A binder for this site has two chemical problems to solve at once. It must cover a patch of greasy and aromatic side chains on the target's strands, and it must accommodate the lysines, arginine and acidic residues scattered around that patch. The target was a T9SS type A sorting domain-containing protein from Bacteroides cellulosilyticus, and the starting design was a 79-residue minibinder.

Target sequence: MYRSIDINKEGNIKIKYELKQNNDISLLLYDLEGRQLFAKSAVSQLSGHYHETIQIEKQSRGKYLLIIIVGDKKYVEKIVKF

Starting binder: MEKIKAGDLSLEWDPEEDEVIIWKTKKNKNKIPIYLFDKKDLEDKRMRKKLEKVVKIFEKNKNSKDTKKILKEIKKVLQ

Predicted structure:
Amino acid sequence: MYRSIDINKEGNIKIKYELKQNNDISLLLYDLEGRQLFAKSAVSQLSGHYHETIQIEKQSRGKYLLIIIVGDKKYVEKIVKF
Amino acid sequence: MEKIKAGDLSLEWDPEEDEVIIWKTKKNKNKIPIYLFDKKDLEDKRMRKKLEKVVKIFEKNKNSKDTKKILKEIKKVLQ
């Protein structure tokens, strides 16, 4: 699945992805202590291009793990906040 | 997908993404991610050496139920 994850100066995670067919999408964000910082669960989406933003400006510098669930497939991404 | 379990932890290889993920299963059966060795990490000699040590920790603790002890050992390697 095409996807692009970036973090801007304000500490916002910008998520871009393409769905080539209709699917259910979940976005989950965790810190390395296992704390869930964001959850958007099982949203039905048509094929197309999507942009999502997760605000973590108030979170400490460090590493975070984003899970993108597309149907039954889990994609895990590492994010570093400076 | 290949995986090794120790306590509530699993070490899973995703050949499609060329990644290794450590998961923790919670009491409600949900999995949370603990660590990701991405493709760049798997190409890095230092990170591959760390992964080898993590695999040995999983193998040594295959029959252990002490997830907190296992996780502490893993985090010491990954620091």

All structures and binding effects here were inferred by computation, not observed in experiments. Each variant was built on the best design so far and compared with it, and all mutations were in the binder.

## Variant 1: I21M+I32L+D38A+D41H

In the starting binder, Ile21 on strand 3 rested on the target's Val76, and Ile32 on strand 4 lay against its Tyr30 and Gly34. Asp38 and Asp41 both formed salt bridges with target Lys78.

With I21M+I32L+D38A+D41H, predicted binding appeared greatly diminished, and the starting design stayed. No reliable complex emerged. Removing both acidic partners of Lys78 was a plausible cause, though the two hydrophobic swaps may have contributed.

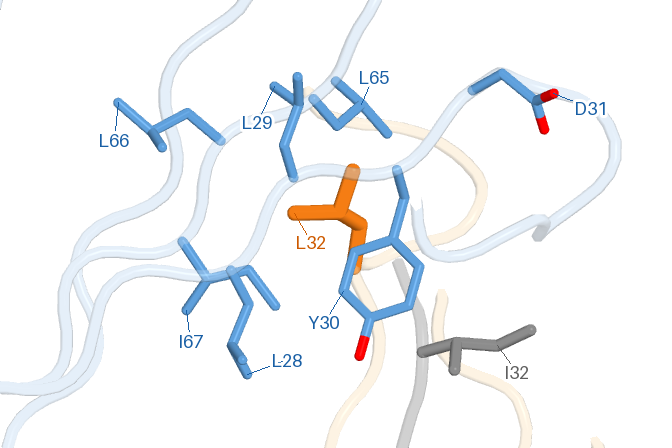
I32L overlaid on the earlier design's pose near target Tyr30, Leu65 and Ile67, with the old side chain gray, the new one orange and the target's residues blue. The close-ups each come from a single predicted structure, whose polar contacts are dashed; the text goes by what most predictions agree on, which may be fewer bonds.

## Variant 2: I21T+N30E+K45P+I70V

Of these binder positions, only Ile21 had a steady contact, with target Val76. Asn30 sat on strand 4, Lys45 in helix 2 and Ile70 in helix 3.

I21T+N30E+K45P+I70V made for a better predicted binder, and all four mutations were carried forward. Glu30 gained a hydrogen bond to the target's Tyr30, Thr21 only grazed Val76, and Pro45 and Val70 stayed off the interface. Glutamate's longer reach may have helped, but its effect was not isolated.

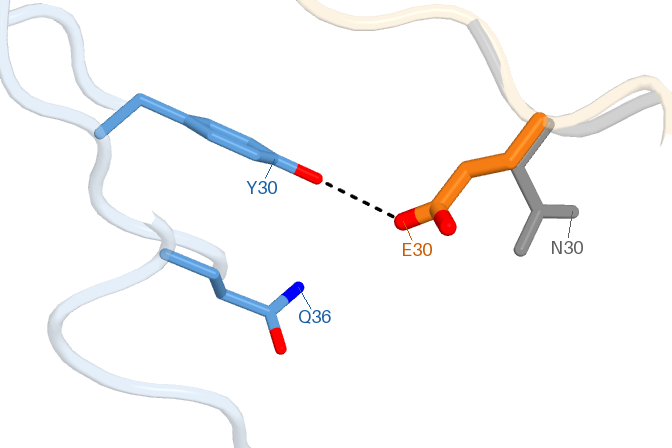
N30E beside target Tyr30 and Gln36.

## Variant 3: P33H+D41S

The binder's Pro33, on strand 4, nestled against target Tyr30, Leu65 and Ile67, while Asp41 in helix 1 paired with target Lys78.

For the P33H+D41S variant, predicted affinity fell steeply, and the pair was dropped. Its placement on the target was uncertain. A larger, polar histidine may have fitted poorly where proline's compact ring had sat, and serine gave up a charge pair.

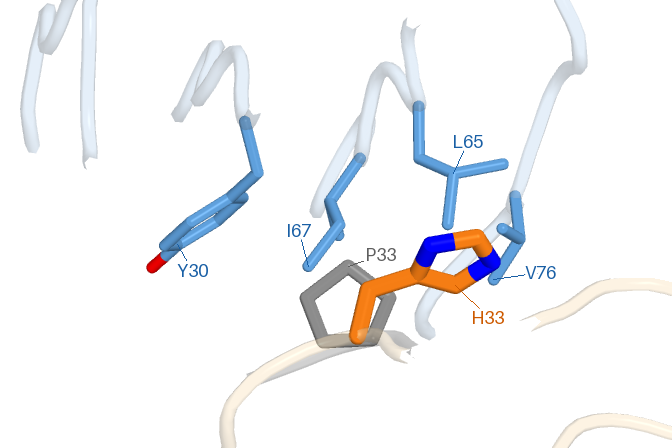
P33H overlaid on the earlier design's pose, with target Tyr30, Leu65, Ile67 and Val76.

## Variant 4: E17S

Glu17, in a binder loop, formed a salt bridge with the target's Arg3 and lay against its Tyr75.

Introduced alone, E17S was a large setback for predicted binding and was not kept. The model could no longer dock the binder convincingly. Serine is short and neutral, so it probably could do neither of glutamate's jobs.

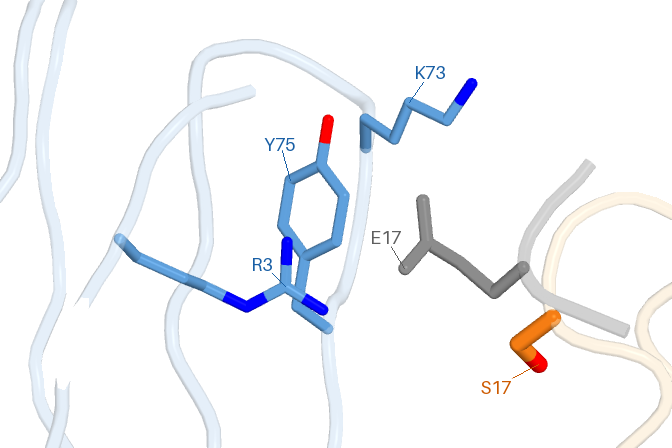
E17S with target Arg3, Lys73 and Tyr75.

## Variant 5: E17Q

E17Q replaced the same glutamate, the partner of target Arg3 and Tyr75, with an amide of nearly identical shape.

In its presence, predicted binding appeared diminished, so Glu17 stayed. Gln17 still lay against Tyr75, but met Arg3 through a hydrogen bond in place of the salt bridge. The loss was smaller than with serine, suggesting that length and charge each contributed.

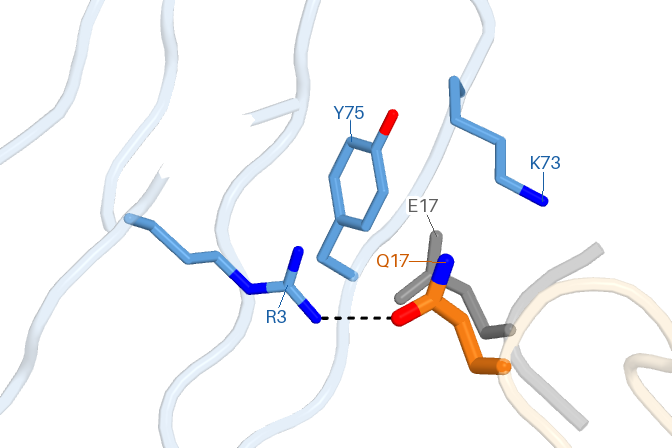
E17Q near target Arg3, Lys73 and Tyr75.

## Variant 6: E17Y

E17Y put an aromatic ring where the binder's glutamate had reached target Arg3 and Tyr75.

This made the design a far poorer predicted binder, with no dependable bound structure, and it was discarded. Tyrosine can stack against both arginine and other rings, but here its bulk and lack of charge apparently outweighed that opportunity.

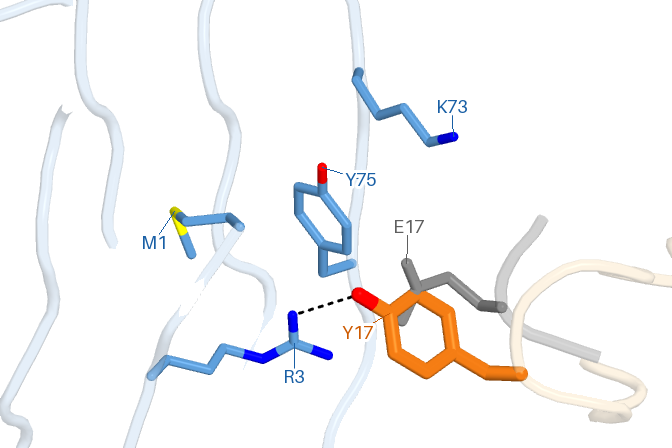
E17Y among target Met1, Arg3, Lys73 and Tyr75.

## Variant 7: E17D+E19N+P33L+Y35Q

Binder Glu17 engaged target Arg3 and Tyr75, and Pro33 sat on the target's Tyr30, Leu65 and Ile67. Binder Glu19 and Tyr35 only brushed target Val76 and Leu65, respectively.

For E17D+E19N+P33L+Y35Q, computed affinity fell sharply, and the set was rejected. The binder found no well-defined position. Shortening residue 17 and replacing the proline both altered substantial contacts, making them the likelier culprits.

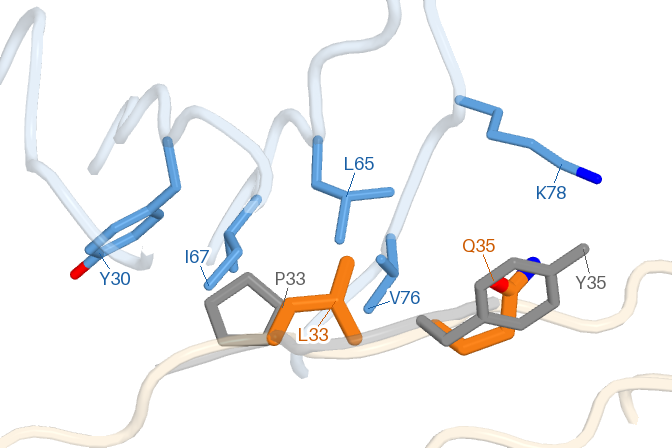
P33L and Y35Q overlaid on the earlier design's pose, near target Tyr30, Leu65, Ile67, Val76 and Lys78.

## Variant 8: W23V+E30S+P33L+D41W

Trp23, on binder strand 3, covered target Ile67, Lys74 and Val76, and Pro33 covered the adjoining hydrophobic surface. Binder Glu30 hydrogen-bonded to target Tyr30, and Asp41 paired with target Lys78.

W23V+E30S+P33L+D41W was a major setback for modelled binding and was abandoned. No credible complex was predicted. With hydrophobic and polar contacts disturbed together, the loss could not be assigned to one mutation.

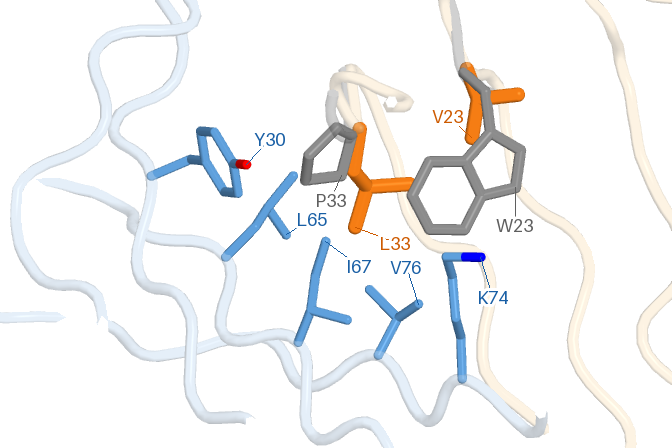
P33L and W23V overlaid on the earlier design's pose, with target Tyr30, Leu65, Ile67, Lys74 and Val76.

## Variant 9: W23V

Here W23V came alone, replacing the indole that spanned the target's Ile67, Lys74 and Val76.

Predicted binding appeared severely diminished, and Trp23 was retained. The docking was again unreliable. Valine is hydrophobic too, but was probably too small to cover two branched side chains and the hydrocarbon stem of a lysine.

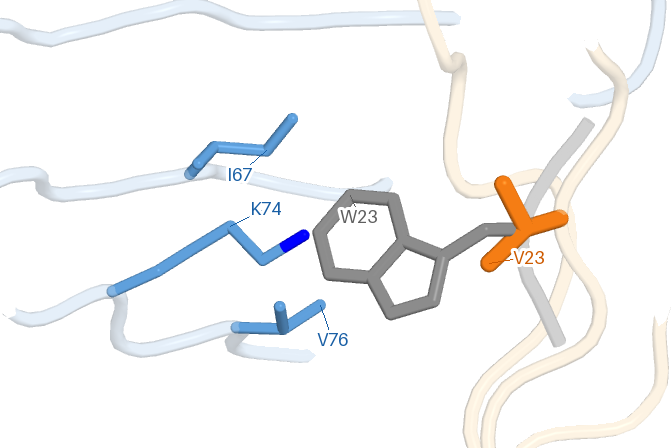
W23V facing target Ile67, Lys74 and Val76.

## Variant 10: K75R

Lys75, in the binder's helix 3, had no lasting contact with the target.

K75R made the design a better predicted binder and was adopted. Arg75 reached a target loop, forming a salt bridge with Glu33 and a hydrogen bond to the backbone of Leu32. Since the charge was unchanged, the gain likely came from arginine's longer reach and its broad guanidinium group, which can serve several acceptors at once.

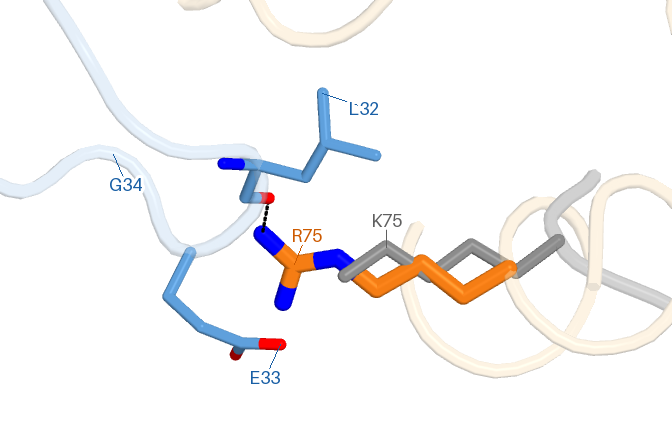
K75R beside target Leu32, Glu33 and Gly34.

## Variant 11: D14E+I32L

Asp14, on binder strand 2, formed a salt bridge with target Lys73, and binder Ile32 rested on target Tyr30.

For D14E+I32L, predicted affinity fell, and neither mutation was kept. Yet Glu14 preserved the salt bridge, and Leu32 touched target Tyr30 and Gly34. The binder's Tyr35 also gained contact with target Leu32, and both Tyr35 and the backbone of binder Leu36 hydrogen-bonded to target Lys78. These contacts did not explain the decline.

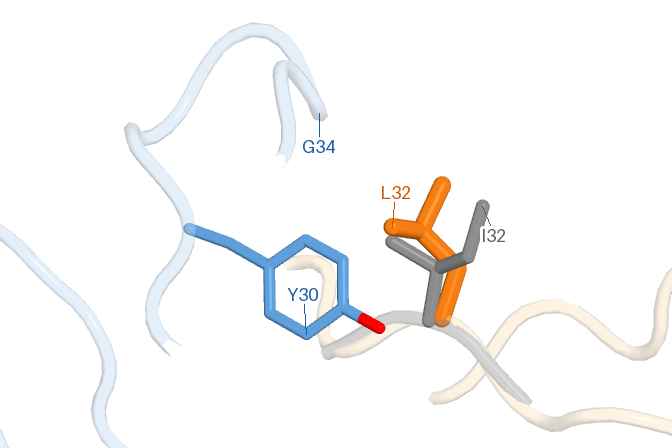
I32L against target Tyr30 and Gly34.

## Variant 12: E17D+R75K

Binder Glu17 held target Arg3 and Tyr75, while binder Arg75 held target Glu33 and the Leu32 backbone.

Together, E17D+R75K were a large setback for predicted binding and were rejected. Asp17 kept the salt bridge to Arg3 but lost Tyr75, and Lys75 let go of the target loop. Both charges were conserved, which pointed to reach and shape. Part of the loss probably came from undoing K75R, so aspartate's share was unclear.

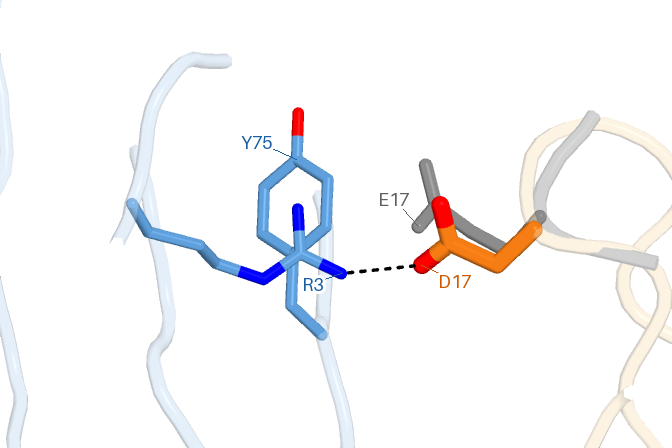
E17D with target Arg3 and Tyr75.

## Variant 13: T21F

Thr21, on binder strand 3, made only glancing contact with target Val76.

With T21F, modelled binding appeared greatly diminished, and threonine stayed. No trustworthy arrangement of the complex was found. Both isoleucine and threonine had been accommodated here, so a rigid phenyl ring may simply have been too large for the space.

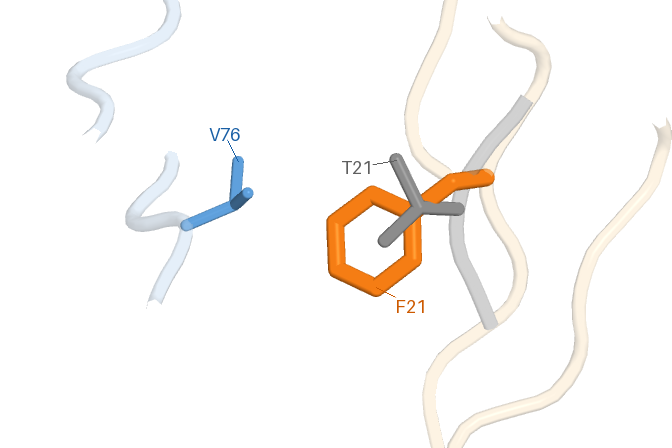
T21F next to target Val76.

## Variant 14: E16D+K31G+I34E+R75K

The binder's loop residue Glu16 paired with target Lys73, and its Arg75 bound target Leu32 and Glu33. On strand 4, Lys31 skimmed target Tyr30 and Ile67, and Ile34 skimmed target Leu32 and Leu65.

E16D+K31G+I34E+R75K produced a far poorer predicted binder that did not dock reliably, and it was dropped. Besides losing the arginine and shortening an acid, it put a flexible glycine into a strand and a charge near leucines. Any of these could have hurt.

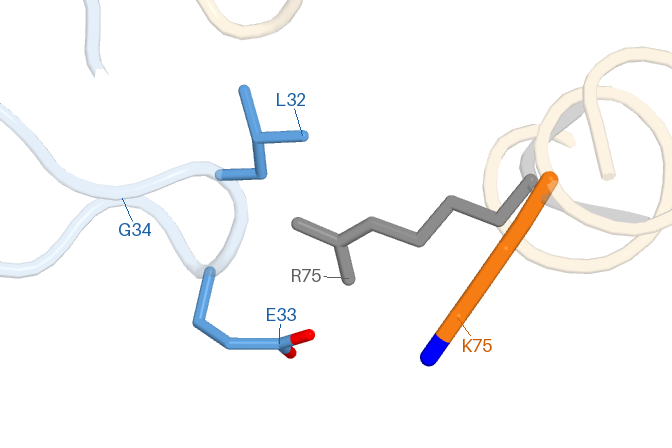
R75K overlaid on the earlier design's pose, by target Leu32, Glu33 and Gly34.

## Variant 15: D14L

D14L swapped the binder aspartate that paired with target Lys73 for a hydrophobic side chain.

Predicted affinity fell a long way, and Asp14 stayed. Leu14 made no steady contact. Elsewhere, binder Trp23 lost target Lys74 and binder Glu19 came close to the like-charged target Glu77, although the backbone of binder Leu36 gained a hydrogen bond to target Lys78. The salt bridge may therefore have helped position the wider interface.

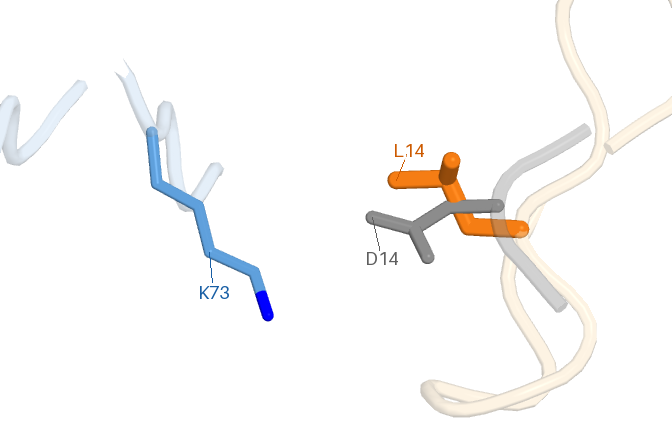
D14L near target Lys73.

## Variant 16: Y35W

Tyr35, on binder strand 4, lightly touched the target's Lys63 and Leu65.

Y35W was an improvement for predicted binding and was carried forward. Trp35 settled against target Leu32. The larger indole probably covered hydrophobic surface on that loop which tyrosine had not held steadily.

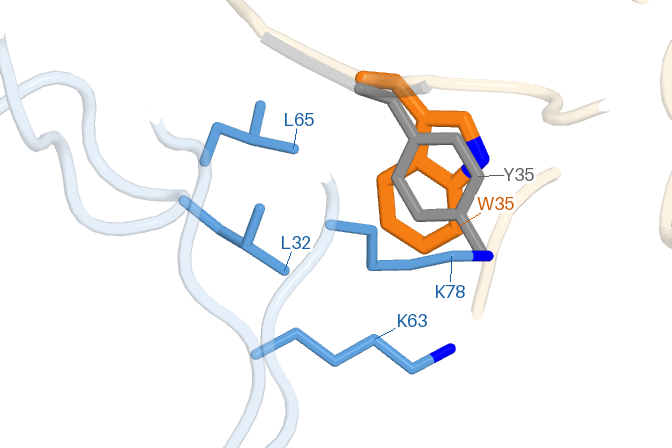
Y35W with target Leu32, Lys63, Leu65 and Lys78.

## Variant 17: K31V+I32V

On binder strand 4, Lys31 just brushed target Tyr30, while Ile32 lay against target Tyr30 and Gly34.

In the presence of K31V+I32V, predicted binding appeared enhanced, and both were kept. Val32 preserved isoleucine's contacts, Val31 made no steady ones, and binder Lys26 gained a hydrogen bond to the target's Gly34 backbone. Valine favors strands, so the pair may have steadied this segment, but neither mutation was tested alone.

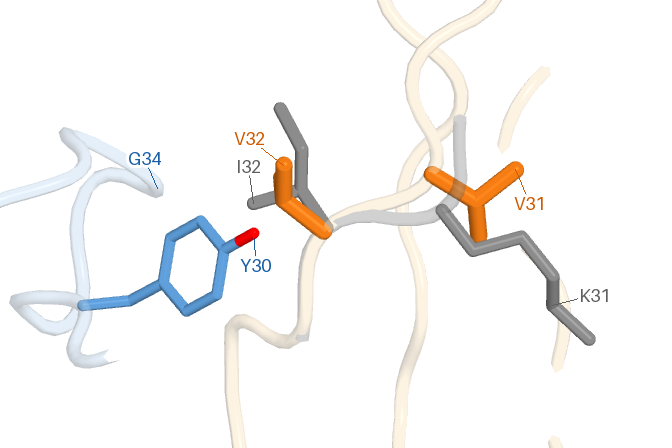
I32V and K31V near target Tyr30 and Gly34.

## Variant 18: E17R+E30K+D38P+R75K

The binder's Glu17 engaged target Arg3 and Tyr75, its Glu30 hydrogen-bonded to target Tyr30, and its Asp38 paired with target Lys78. Binder Arg75 hydrogen-bonded to the target's Leu32 backbone.

E17R+E30K+D38P+R75K made the design a much poorer predicted binder, and it was discarded. The model gave no convincing complex. Stripping acids from a binder facing a largely basic surface was probably costly, especially with an arginine now placed opposite Arg3.

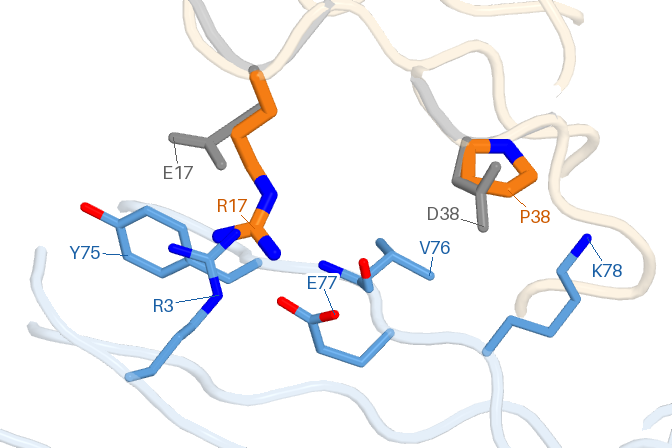
E17R and D38P overlaid on the earlier design's pose, with target Arg3, Tyr75, Val76, Glu77 and Lys78.

## Variant 19: K5I+E19N

Lys5, on binder strand 1, had no steady target contact, and Glu19, on strand 3, only grazed target Val76.

For K5I+E19N, predicted affinity rose, and both mutations were kept. Ile5 stayed off the interface and Asn19 still just grazed Val76. Binder Lys26 lost its hydrogen bond to target Gly34, and binder Glu17 came near the like-charged target Glu77. Removing an acid from that neighborhood may have helped, but the contacts offered no clear explanation.

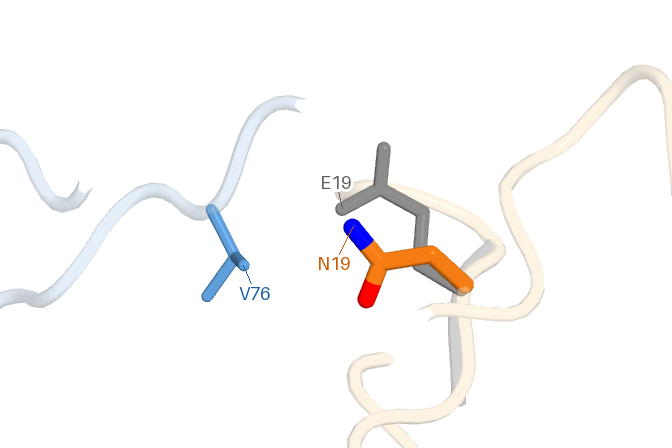
E19N beside target Val76.

## The final design

Variant 19 was the best design overall, with a confidently modelled interface and far better predicted binding than the start. It carried K5I+E19N+I21T+N30E+K31V+I32V+Y35W+K45P+I70V+K75R.

Final binder: MEKIIAGDLSLEWDPEEDNVTIWKTKKNKEVVPIWLFDKKDLEDPRMRKKLEKVVKIFEKNKNSKDTKKVLKEIRKVLQ

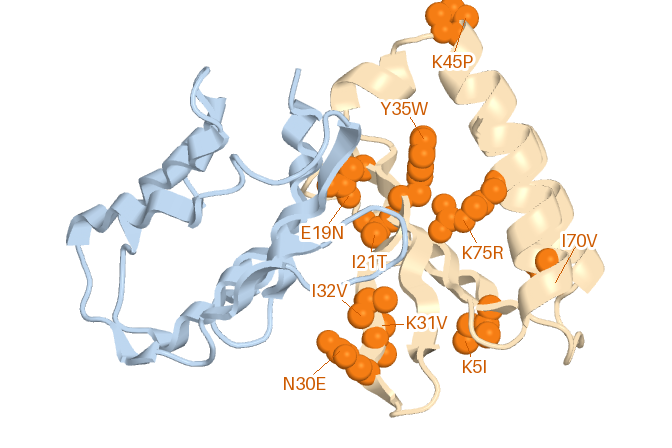
The whole final complex, with the target pale blue, the binder pale orange and the side chains that differ from the start as orange spheres.

## What this target wants

The predictions favored a hydrophobic center with carefully sized side chains. The binder's large Trp23 covered target Ile67, Lys74 and Val76, and its compact Val32 and Pro33 sat around target Tyr30, with the proline also meeting Leu65 and Ile67. Binder Leu36 lay along target Val76, Glu77 and Lys78, and a small Thr21 rested on Val76. There was room for added bulk at binder position 35, where tryptophan reached target Leu32.

Around that center, they favored acids opposite the target's basic residues: Asp14 and Glu16 for Lys73, Asp38 and Asp41 for Lys78, and Glu17 for Arg3. Glutamate at 17 combined the charge for Arg3 with the length to lie against Tyr75. The target's loop at Leu32 and Glu33 called for the opposite charge, with arginine preferred over lysine at binder position 75.

The clearest changes to avoid, judged by single mutations, were shrinking Trp23 to valine, putting phenylalanine at 21, and removing the charge at 14 or 17. Replacing Pro33 or the acids facing Lys78 also went with large predicted losses, though only ever alongside other mutations.